Engineer: The target is a DUF1801 domain-containing protein from the Bacteroidota/Chlorobiota group, and the starting binder is a nanobody.

Target sequence: MPLSKRMPAAARQLESKRTGTFDDLLRQRPPELQEIALRLRALVWAAFPKSQETIWPTGWRMALYKEHAETCGIQVNNGYCNLYFMRGAELPDPDGLLVGTGKKIRHVKVRSIEELEQLSPLLKKLLRQAKKLAKGKEG

Starting nanobody sequence: EVQLVESGGGLVQPGGSLRLSCAASGGISLLDVIGWFRQAPGKEREFVAAIQLFFEKTAYADSVKGRFTISADNSKNTAYLQMNSLKPEDTAVYYCAKGDNGQFTDWGQGTLVTVSS

This is the structural model for those sequences.
């Protein structure tokens, strides 16, 4: 029989369930954050129309987008949304939009519709570059 | 279906160090958890450390805190266990595992660590 071990108490904060829809990420959020998240989703799908979307509606509150590998993600937080780029460190970023301390993953934080409108052309450019990187790794 | 491949085990003297690797492929997401467990002869498999790959959040068993460090290279879906100040009591087969839905059910084949003078 396969061995199964319950996640120990020390590690429980690391786990969340991948069961849900994008609407589950929006639940209990103000209308402005819902609209930011939906607009970010539209930008991601324009760049990655064949991607598989997987939702972690509790805990992490994220959508991740995968073609051959996970390429980007949307996180819905209190007061803002993050657009994550899994290979963000490799993207040209002349305007300094990408933040993060990890080796590869970077994100852009979006706090309002006004900010999203201002950022949208730059986000489209970042997403096109992320698509170019993903094509180079098609295997 | 996920595949998990451990490497880095070996023989080391007390006080020494080893670095274990767990490479995950197939059915894995960066939001999944990779854990390390160990099993000494005649004992149950016990938790050592875990990491969530995306945010690199960690957890440790009390017996290894301060001596072992778990880390990740999330561009490779790989977790590492740096084991310092090794003791004979750390001798075991070390297994990596993938955790989701509150359970670790997918396991590697194991790598032997022997701490002996």
């Amino acid at each position: 029989m396969p061995l199964s071990k319950r996640m120990p108490a020390a590690a429980r904060q690391l786990e969340s369930k991948r069961t849900g829809t994008f609407d589950d990420l929006l639940r209990q959020r103000p209308p402005e954050l819902q609209e930011i998240a939906l607009r970010l989703r539209a930008l991601v799908w324009a760049a990655f129309p064949k991607s598989q979307e997987t939702i972690w509606p509790t805990g992490w509150r994220m959508a991740l987008y995968k073609e051959h590998a996970e390429t980007c993600g949307i996180q819905v937080n209190n007061g803002y949304c993050n657009l994550y780029f899994m290979r963000g460190a490799e993207l040209p970023d002349p305007d300094g939009l990408l933040v993060g301390t990890g080796k590869k993953i970077r994100h852009v934080k979006v706090r309002s519709i006004e900010e999203l409108e201002q950022l949208s052309p730059l986000l489209k450019k970042l997403l096109r570059q992320a698509k170019k990187l993903a094509k180079g790794k098609e295997g | 279906e996920v595949q998990l491949v451990e490497s880095g085990g070996g023989l080391v003297q007390p006080g020494g160090s080893l670095r274990l690797s767990c490479a995950a492929s197939g059915g894995i997401s960066l939001l999944d958890v990779i854990g390390w467990f160990r099993q000494a002869p005649g004992k149950e498999r016990e938790f050592v450390a875990a990491i969530q790959l995306f945010f690199e959040k960690t957890a440790y068993a009390d017996s290894v805190k301060g001596r072992f460090t778990i880390s990740a290279d999330n561009s490779k879906n790989t977790a590492y266990l740096q084991m310092n100040s090794l003791k004979p009591e750390d001798t075991a087969v070390y297994y990596c595992a993938k955790g989701d839905n509150g359970q670790f059910t997918d396991w590697g084949q194991g790598t032997l660590v022997t701490v002996s003078s």

Every structure and every binding outcome discussed here is computed by a model, not measured. Numbering runs sequentially along each chain. The first mutant is T58S/G99Y, with one replacement in CDR2 and one in CDR3. What do the old residues do?

Analyst: In the starting design, the binder's Thr58 only grazes target Gln13 and Leu14, and Gly99 has no steady partner. The mutant is predicted to bind better, so both replacements carry forward as the current lead. Ser58 now makes a backbone hydrogen bond to target Gln13, while Tyr99 lies against target Met7 and Glu15 and hydrogen-bonds to Glu15. A likely reason is that tyrosine brings both an aromatic surface and a polar group to a spot where glycine offers neither, though the two changes are not separated.

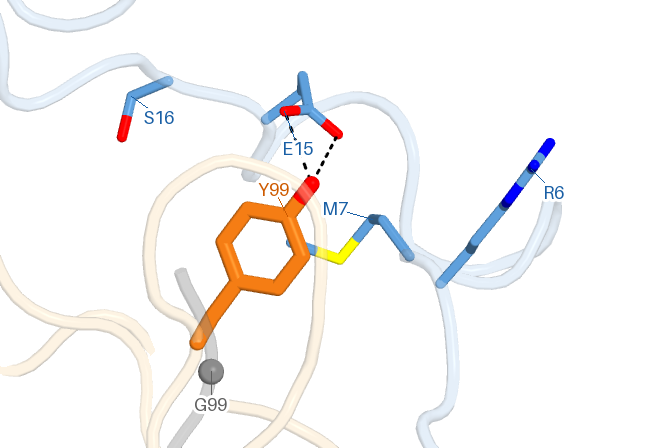
Close-up of G99Y, with the old residue in gray, the new one in orange, and target residues Arg6, Met7, Glu15 and Ser16 in blue. In every panel, a dashed line is a polar contact in that particular model; the text follows the consensus of the predictions, so the two can differ.

Engineer: Next is S58T/Y99L, which restores threonine at 58 and puts leucine at 99. What is at stake?

Analyst: Ser58's backbone hydrogen bond to target Gln13, and Tyr99's contacts with target Met7 and Glu15. This is a much poorer predicted binder, and the current lead stays. Leu99 still reaches Met7 but loses Glu15, and Thr58 falls back to grazing contact. The binder's Asn101 also loses its hydrogen bond to the backbone of target Arg18. Leucine is greasy and cannot hydrogen-bond through its side chain, which probably hurts beside a glutamate.

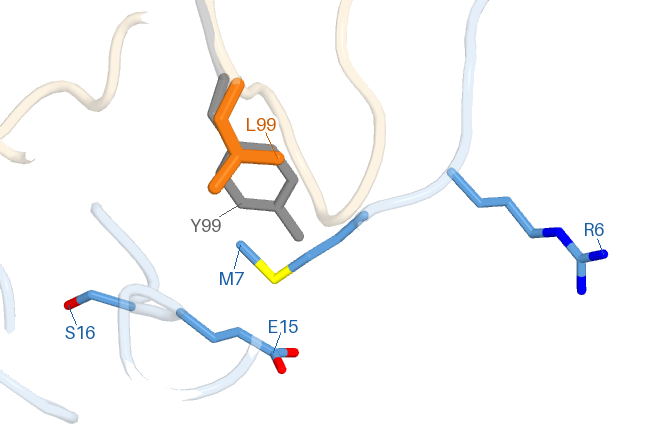
Close-up of Y99L near target residues Arg6, Met7, Glu15 and Ser16.

Engineer: Y99L/F104W keeps that leucine but changes its companion, still within CDR3. What does Phe104 do in the lead?

Analyst: It pairs backbone to backbone with target Lys5 and packs against Lys5 and Met7, while Tyr99 holds Met7 and Glu15. The modelled loss is large, and neither replacement is kept. Trp104 has only a loose brush with Met7, and Leu99 only light contact with target Leu14 and Glu15. Nearby, the binder's Phe37 and Arg45 both let go of Lys5. Tryptophan's extra bulk may not fit where phenylalanine sits, but Y99L is present too, so the blame can't be divided.

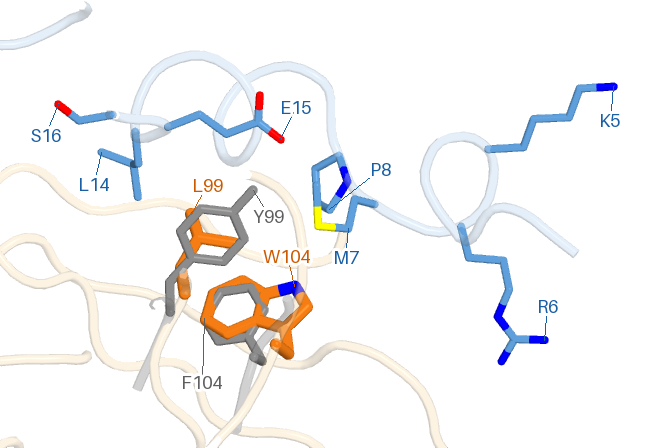
Close-up of F104W and Y99L with target residues including Lys5, Met7, Leu14 and Glu15.

Engineer: Now L30I/N101D, one replacement in CDR1 and one in CDR3.

Analyst: Leu30 makes a backbone hydrogen bond to target Glu70, and Asn101's side chain hydrogen-bonds to the backbone of target Arg18. The mutant is expected to be a weaker binder, and the lead is unchanged. Ile30 keeps the backbone bond and even gains packing on target Met86 and Ile105. Asp101, however, merely skims the stretch from Ser16 to Thr19, and Ser58 loses its bond to Gln13. The added greasy contact apparently doesn't make up for the lost hydrogen bonds.

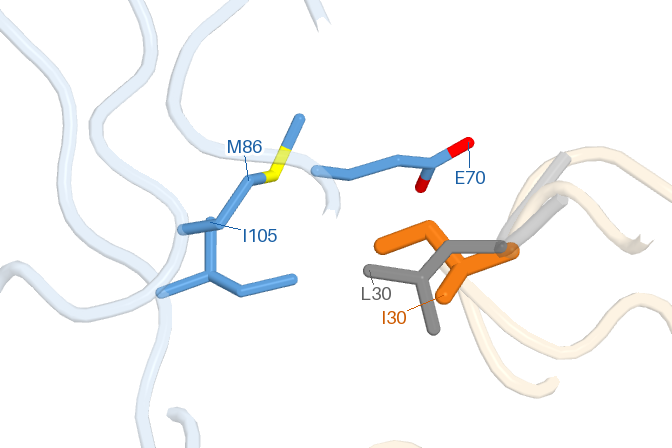
Close-up of L30I near target residues Glu70, Met86 and Ile105.

Engineer: What about S29D/F104L? It adds a negative charge in CDR1 and trims the aromatic in CDR3.

Analyst: Ser29 packs on target Trp56 and hydrogen-bonds to target Glu70; Phe104 has its Lys5 and Met7 contacts. The pair is predicted to bind far worse, so both are dropped. Asp29 does form a salt bridge with target Arg18, but the binder's own Asp32 loses the one it had there, and Asp29 now sits near Glu70, which has the same charge. Leu104 keeps Lys5 but gives up Met7. Repulsion between Asp29 and Glu70 is a plausible part of the cost.

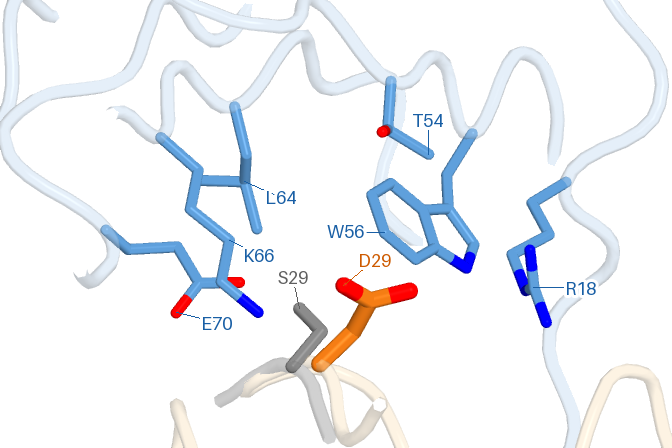
Close-up of S29D with target residues including Arg18, Trp56 and Glu70.

Engineer: A59L/Y99A enlarges a small CDR2 residue and shrinks the CDR3 tyrosine. How does that go?

Analyst: Ala59 rests on target Ala11, and Tyr99 has its usual place against Met7 and Glu15. A large predicted loss follows, and the lead holds. Leu59 covers both Ala10 and Ala11, but Ala99 hardly reaches Met7. Gly102 picks up backbone hydrogen bonds to Met7 and Glu15, while Phe37, Arg45 and Ser58 each lose a contact. Alanine is probably too small to replace what tyrosine provides; whether the larger residue at 59 also does harm is left open.

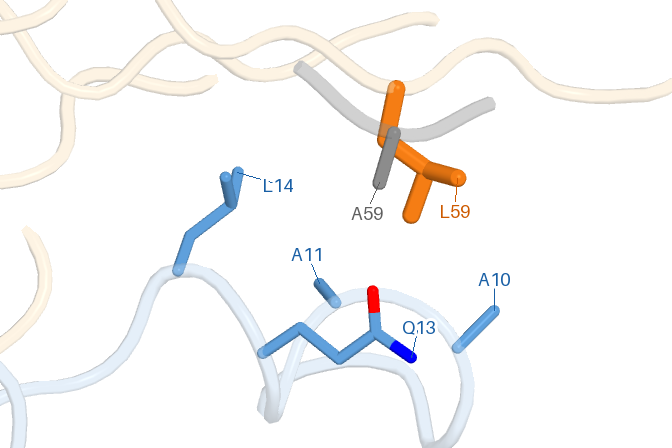
Close-up of A59L near target residues Ala10, Ala11, Gln13 and Leu14.

Engineer: Then Q52W/K57W, two tryptophans in CDR2. Both old residues face the same target side chain, don't they?

Analyst: Yes, Gln52 and Lys57 both pack on target Trp60. The double mutant is a far poorer predicted binder, and the lead keeps its original pair. The model finds no placement it trusts for this version, so there are no new contacts to interpret. Two bulky side chains may simply crowd the space around Trp60, but that is a guess from size alone.

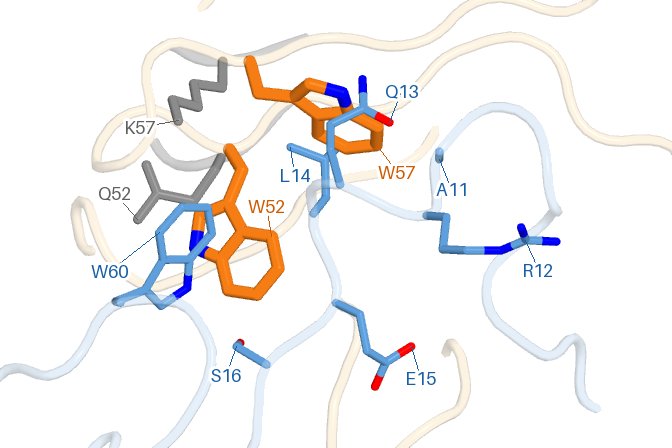
Close-up of Q52W and K57W, laid onto the earlier design's pose, with target residues including Leu14 and Trp60.

Engineer: L31F/Y99R comes next: a larger hydrophobic in CDR1 and a positive charge in CDR3.

Analyst: Leu31 sits among target Trp56, Trp60, Met62 and Leu64, a strongly hydrophobic group, and Tyr99 touches Met7 and Glu15. Predicted binding drops sharply, and neither replacement is adopted. Again the model commits to no reliable pose. Arginine could in principle attract Glu15, so charge alone doesn't account for the drop, and the contacts can't say which replacement matters more.

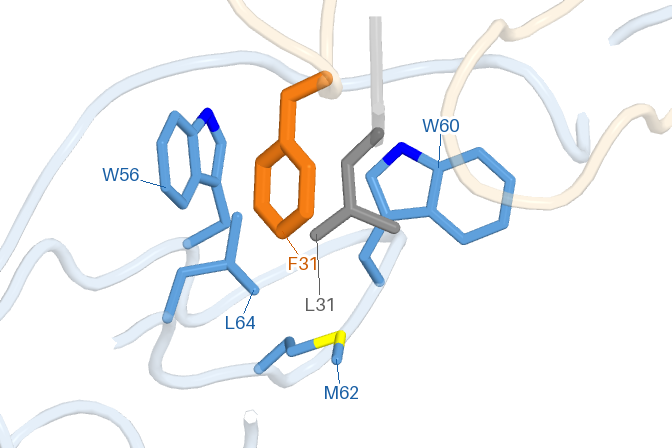
Close-up of L31F with target residues Trp56, Trp60, Met62 and Leu64.

Engineer: How about I51R/Y99T, with a charge in CDR2 and a smaller polar residue at 99?

Analyst: Ile51 has only slight contact with target Leu14, while Tyr99 has the fuller set described before. This one is expected to be a much weaker binder, and the lead survives. Arg51 still does little more than graze Leu14, and Thr99 does the same with Met7, with no bond to Glu15. Lys57 also leaves Trp60, and Ser58 loses Gln13. Threonine is polar like tyrosine but much smaller and not aromatic, so it likely falls short.

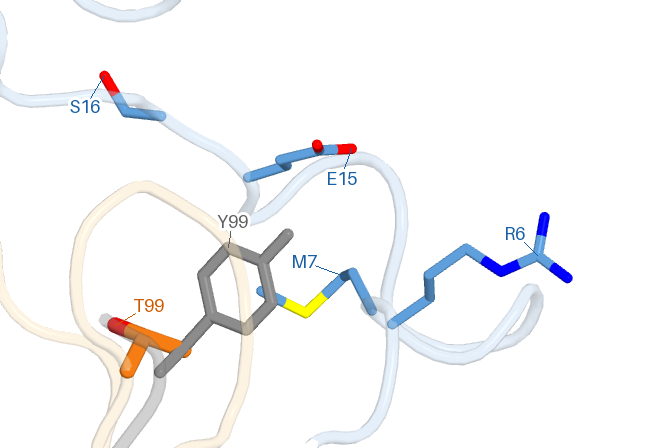
Close-up of Y99T near target residues Arg6, Met7, Glu15 and Ser16.

Engineer: L31K/A50K places two lysines, one in CDR1 and one in CDR2. What do they replace?

Analyst: Leu31 is the residue surrounded by Trp56, Trp60, Met62 and Leu64 of the target; Ala50 has marginal contact with target Leu14. The result is a severe predicted loss, and both lysines are discarded. No dependable pose comes back. A positive charge is a poor match for a greasy pocket, which fits the outcome at 31, though Lys50 may contribute as well.

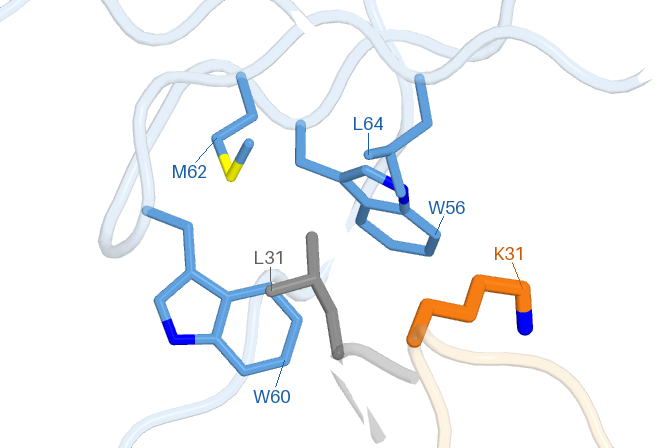
Close-up of L31K with target residues Trp56, Trp60, Met62 and Leu64.

Engineer: A gentler change at 31, then: L31M/F55W, both hydrophobic for hydrophobic.

Analyst: Leu31 has the same four partners, and Phe55 in CDR2 packs on target Trp60, Met62 and Tyr84. The mutant is predicted to bind worse, though not drastically so, and the lead remains. Met31 keeps all four contacts. Trp55 exchanges Met62 for Gln75, and around it Asp32 loses its salt bridge with Arg18 and Ser58 its bond to Gln13. The larger ring at 55 may disturb its neighbors, but the pair isn't tested apart.

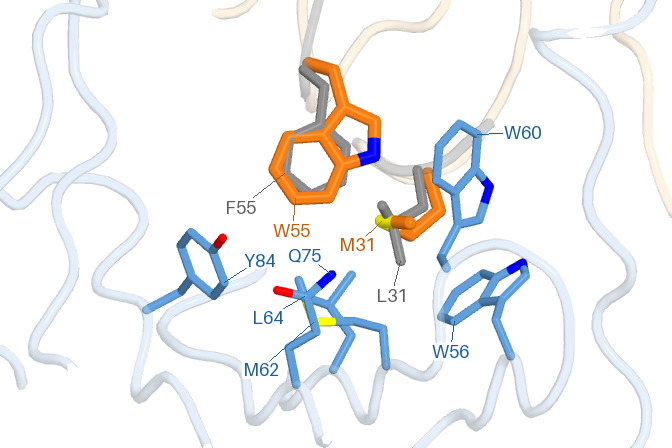
Close-up of L31M and F55W with target residues including Trp56, Trp60, Met62, Gln75 and Tyr84.

Engineer: Y99A/N101G strips two CDR3 side chains back. What do they hold?

Analyst: Tyr99 holds Met7 and Glu15, and Asn101 hydrogen-bonds to the backbone of Arg18. Here too there is a predicted loss, so the lead keeps both residues. Ala99 just touches Met7, and Gly101 is left near Ser16 with little to offer. A new backbone pairing between Gly102 and Met7 doesn't compensate. Both replacements remove side chains that were hydrogen-bonding to the target, which is the simplest explanation.

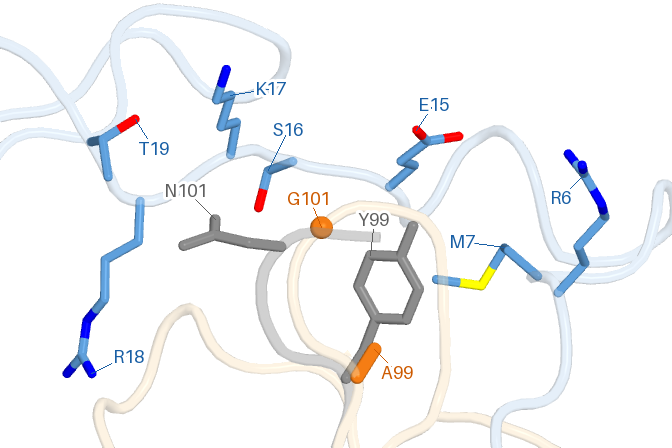
Close-up of Y99A and N101G with target residues including Met7, Glu15, Ser16 and Arg18.

Engineer: L30Q/F54M puts a polar residue in CDR1 and a flexible, non-aromatic one in CDR2. What are the old contacts?

Analyst: Leu30 has its backbone hydrogen bond to Glu70, and Phe54 packs on target Met62, Tyr84, Met86 and Ile105. The mutant is a better predicted binder and becomes the current lead, now carrying Gln30 and Met54 alongside Ser58 and Tyr99. Gln30 keeps the backbone bond, and Met54 keeps all four partners. The only listed gain is elsewhere, where the binder's Phe47 now reaches Ala11. The contacts therefore don't really explain the improvement; they show only that methionine suits this hydrophobic patch as phenylalanine does.

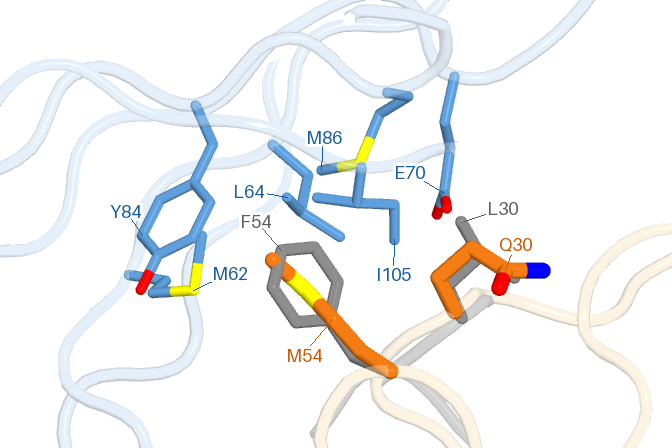
Close-up of F54M and L30Q with target residues including Met62, Glu70, Tyr84, Met86 and Ile105.

Engineer: S58T/Y99L returns, this time on the new lead. Does the changed background matter?

Analyst: The old contacts are the familiar ones: Ser58 with Gln13, and Tyr99 with Met7 and Glu15. Once more the predicted loss is large, and the lead stands. This time Thr58 keeps the backbone bond to Gln13, yet Leu99 again loses Glu15. Asn101 releases Arg18, and a salt bridge from the binder's Asp73 to target Lys103 disappears. With 58's contact intact, suspicion falls more on the missing tyrosine, without proving it.

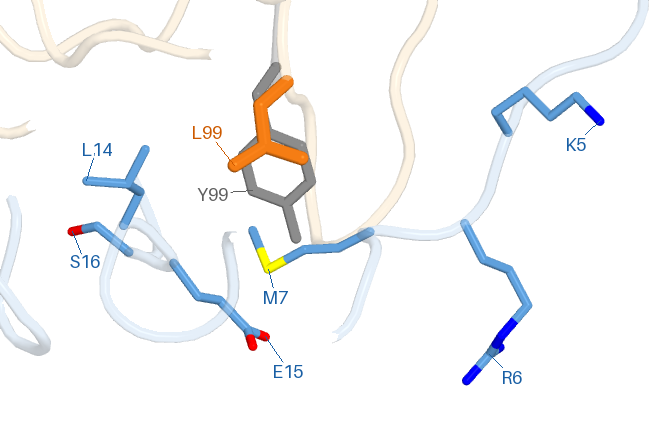
Close-up of Y99L on the newer lead, with target residues including Lys5, Met7, Leu14 and Glu15.

Engineer: I51F/S58Y leaves Tyr99 alone and enlarges two CDR2 residues.

Analyst: Ile51 barely meets Leu14, and Ser58 supplies its backbone bond to Gln13. The mutant is expected to be a weaker binder, and neither aromatic is carried forward. Phe51 touches Leu14 no more firmly, and Tyr58 keeps the backbone bond without adding a side-chain contact. Meanwhile Asp73 loses Lys103, and Phe104 loses Arg6. The added bulk seems to bring no return.

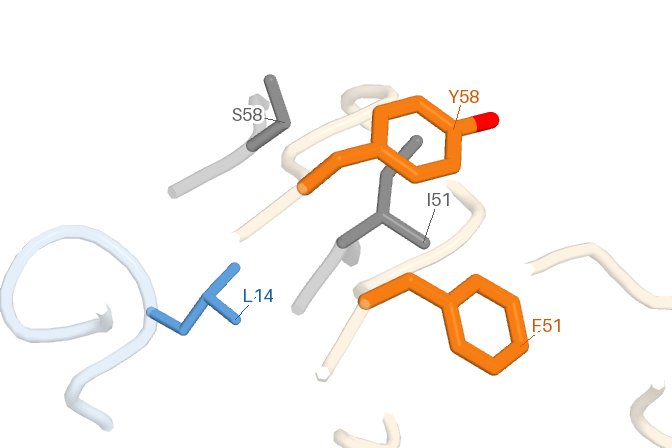
Close-up of S58Y and I51F near target residue Leu14.

Engineer: And F55P/Y99L, with a proline in CDR2?

Analyst: Phe55 packs on Trp60, Met62 and Tyr84, and Tyr99 on Met7 and Glu15. This is a far poorer predicted binder, and the lead doesn't change. The model gives no pose worth reading. Proline lacks phenylalanine's aromatic ring and also restricts the backbone, so it is a doubtful substitute, but Y99L accompanies it here as well.

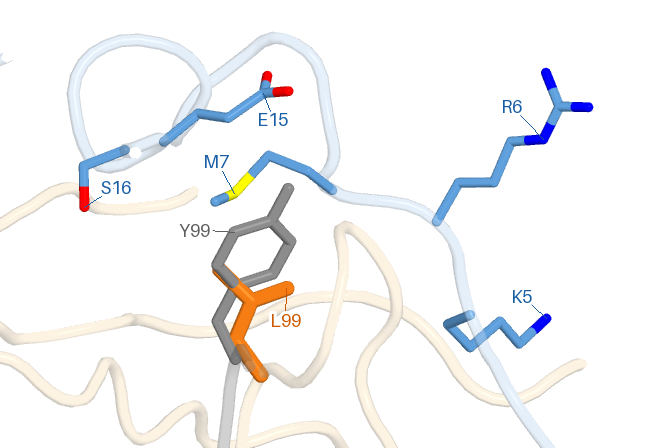
Close-up of Y99L with target residues including Lys5, Met7 and Glu15.

Engineer: L31I/K98A makes a subtle change in CDR1 and removes a charge in CDR3. Lys98 looks awkward where it is.

Analyst: It does sit near target Arg18, which has the same charge, while Leu31 fills its hydrophobic pocket. Even so, the mutant is predicted to bind far worse, and the lead keeps both residues. With no confident placement, the contacts can't explain why. Removing a like charge would be expected to help, so either Lys98 has a role the contacts miss or isoleucine's different shape is costly at 31.

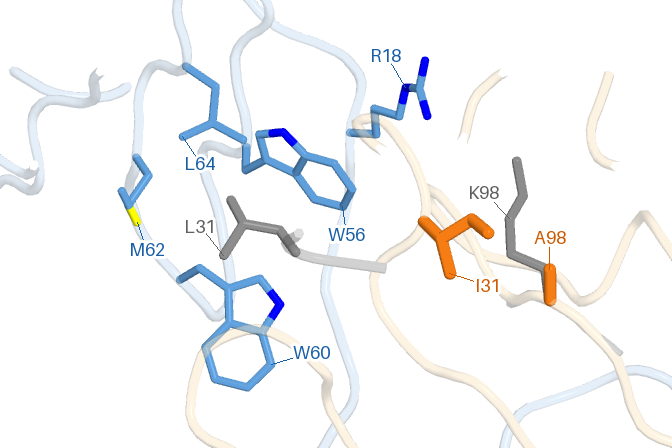
Close-up of L31I and K98A, laid onto the earlier design's pose, with target residues including Arg18, Trp56 and Trp60.

Engineer: So which design is best overall?

Analyst: The one carrying L30Q, F54M, T58S and G99Y. It is predicted to bind far better than the start, with moderate confidence in its modelled interface.

Final nanobody sequence: EVQLVESGGGLVQPGGSLRLSCAASGGISQLDVIGWFRQAPGKEREFVAAIQLMFEKSAYADSVKGRFTISADNSKNTAYLQMNSLKPEDTAVYYCAKYDNGQFTDWGQGTLVTVSS

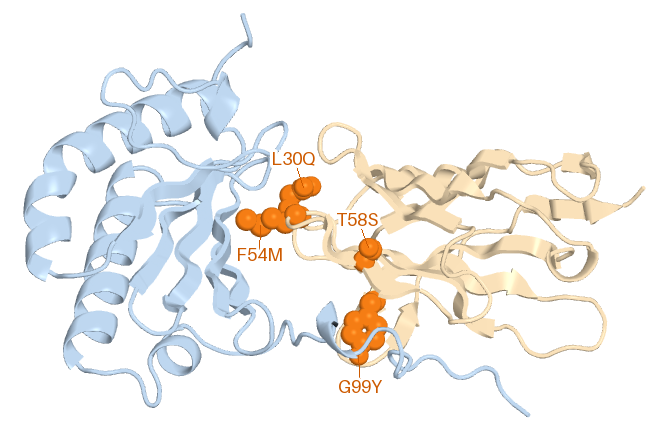
The whole final complex, with the target in pale blue, the binder in pale orange, and the side chains that differ from the start as orange spheres.

Engineer: What does this target want from a binder?

Analyst: The predictions favor a tyrosine at 99, meeting Met7 and Glu15 with both aromatic surface and polarity. Leucine, alanine, threonine and arginine all accompany losses there, though always with a second replacement. At 31 they favor leucine among the target's tryptophans, Met62 and Leu64; phenylalanine, lysine, methionine and isoleucine all come in poorer pairs. Position 54 wants a hydrophobic side chain, and methionine serves. Phenylalanine looks best kept at 55 and 104, and asparagine at 101 for its bond to the backbone of Arg18.

Position 30 accepts glutamine, since its listed bond to Glu70 comes from the backbone. At 58, serine is the safest choice seen. What to avoid is a negative charge near Glu70, lysine in the hydrophobic pocket, and extra bulk in CDR2 that earns no new contact. Because every mutant combines two replacements, these remain leanings, and single changes would be the way to settle them.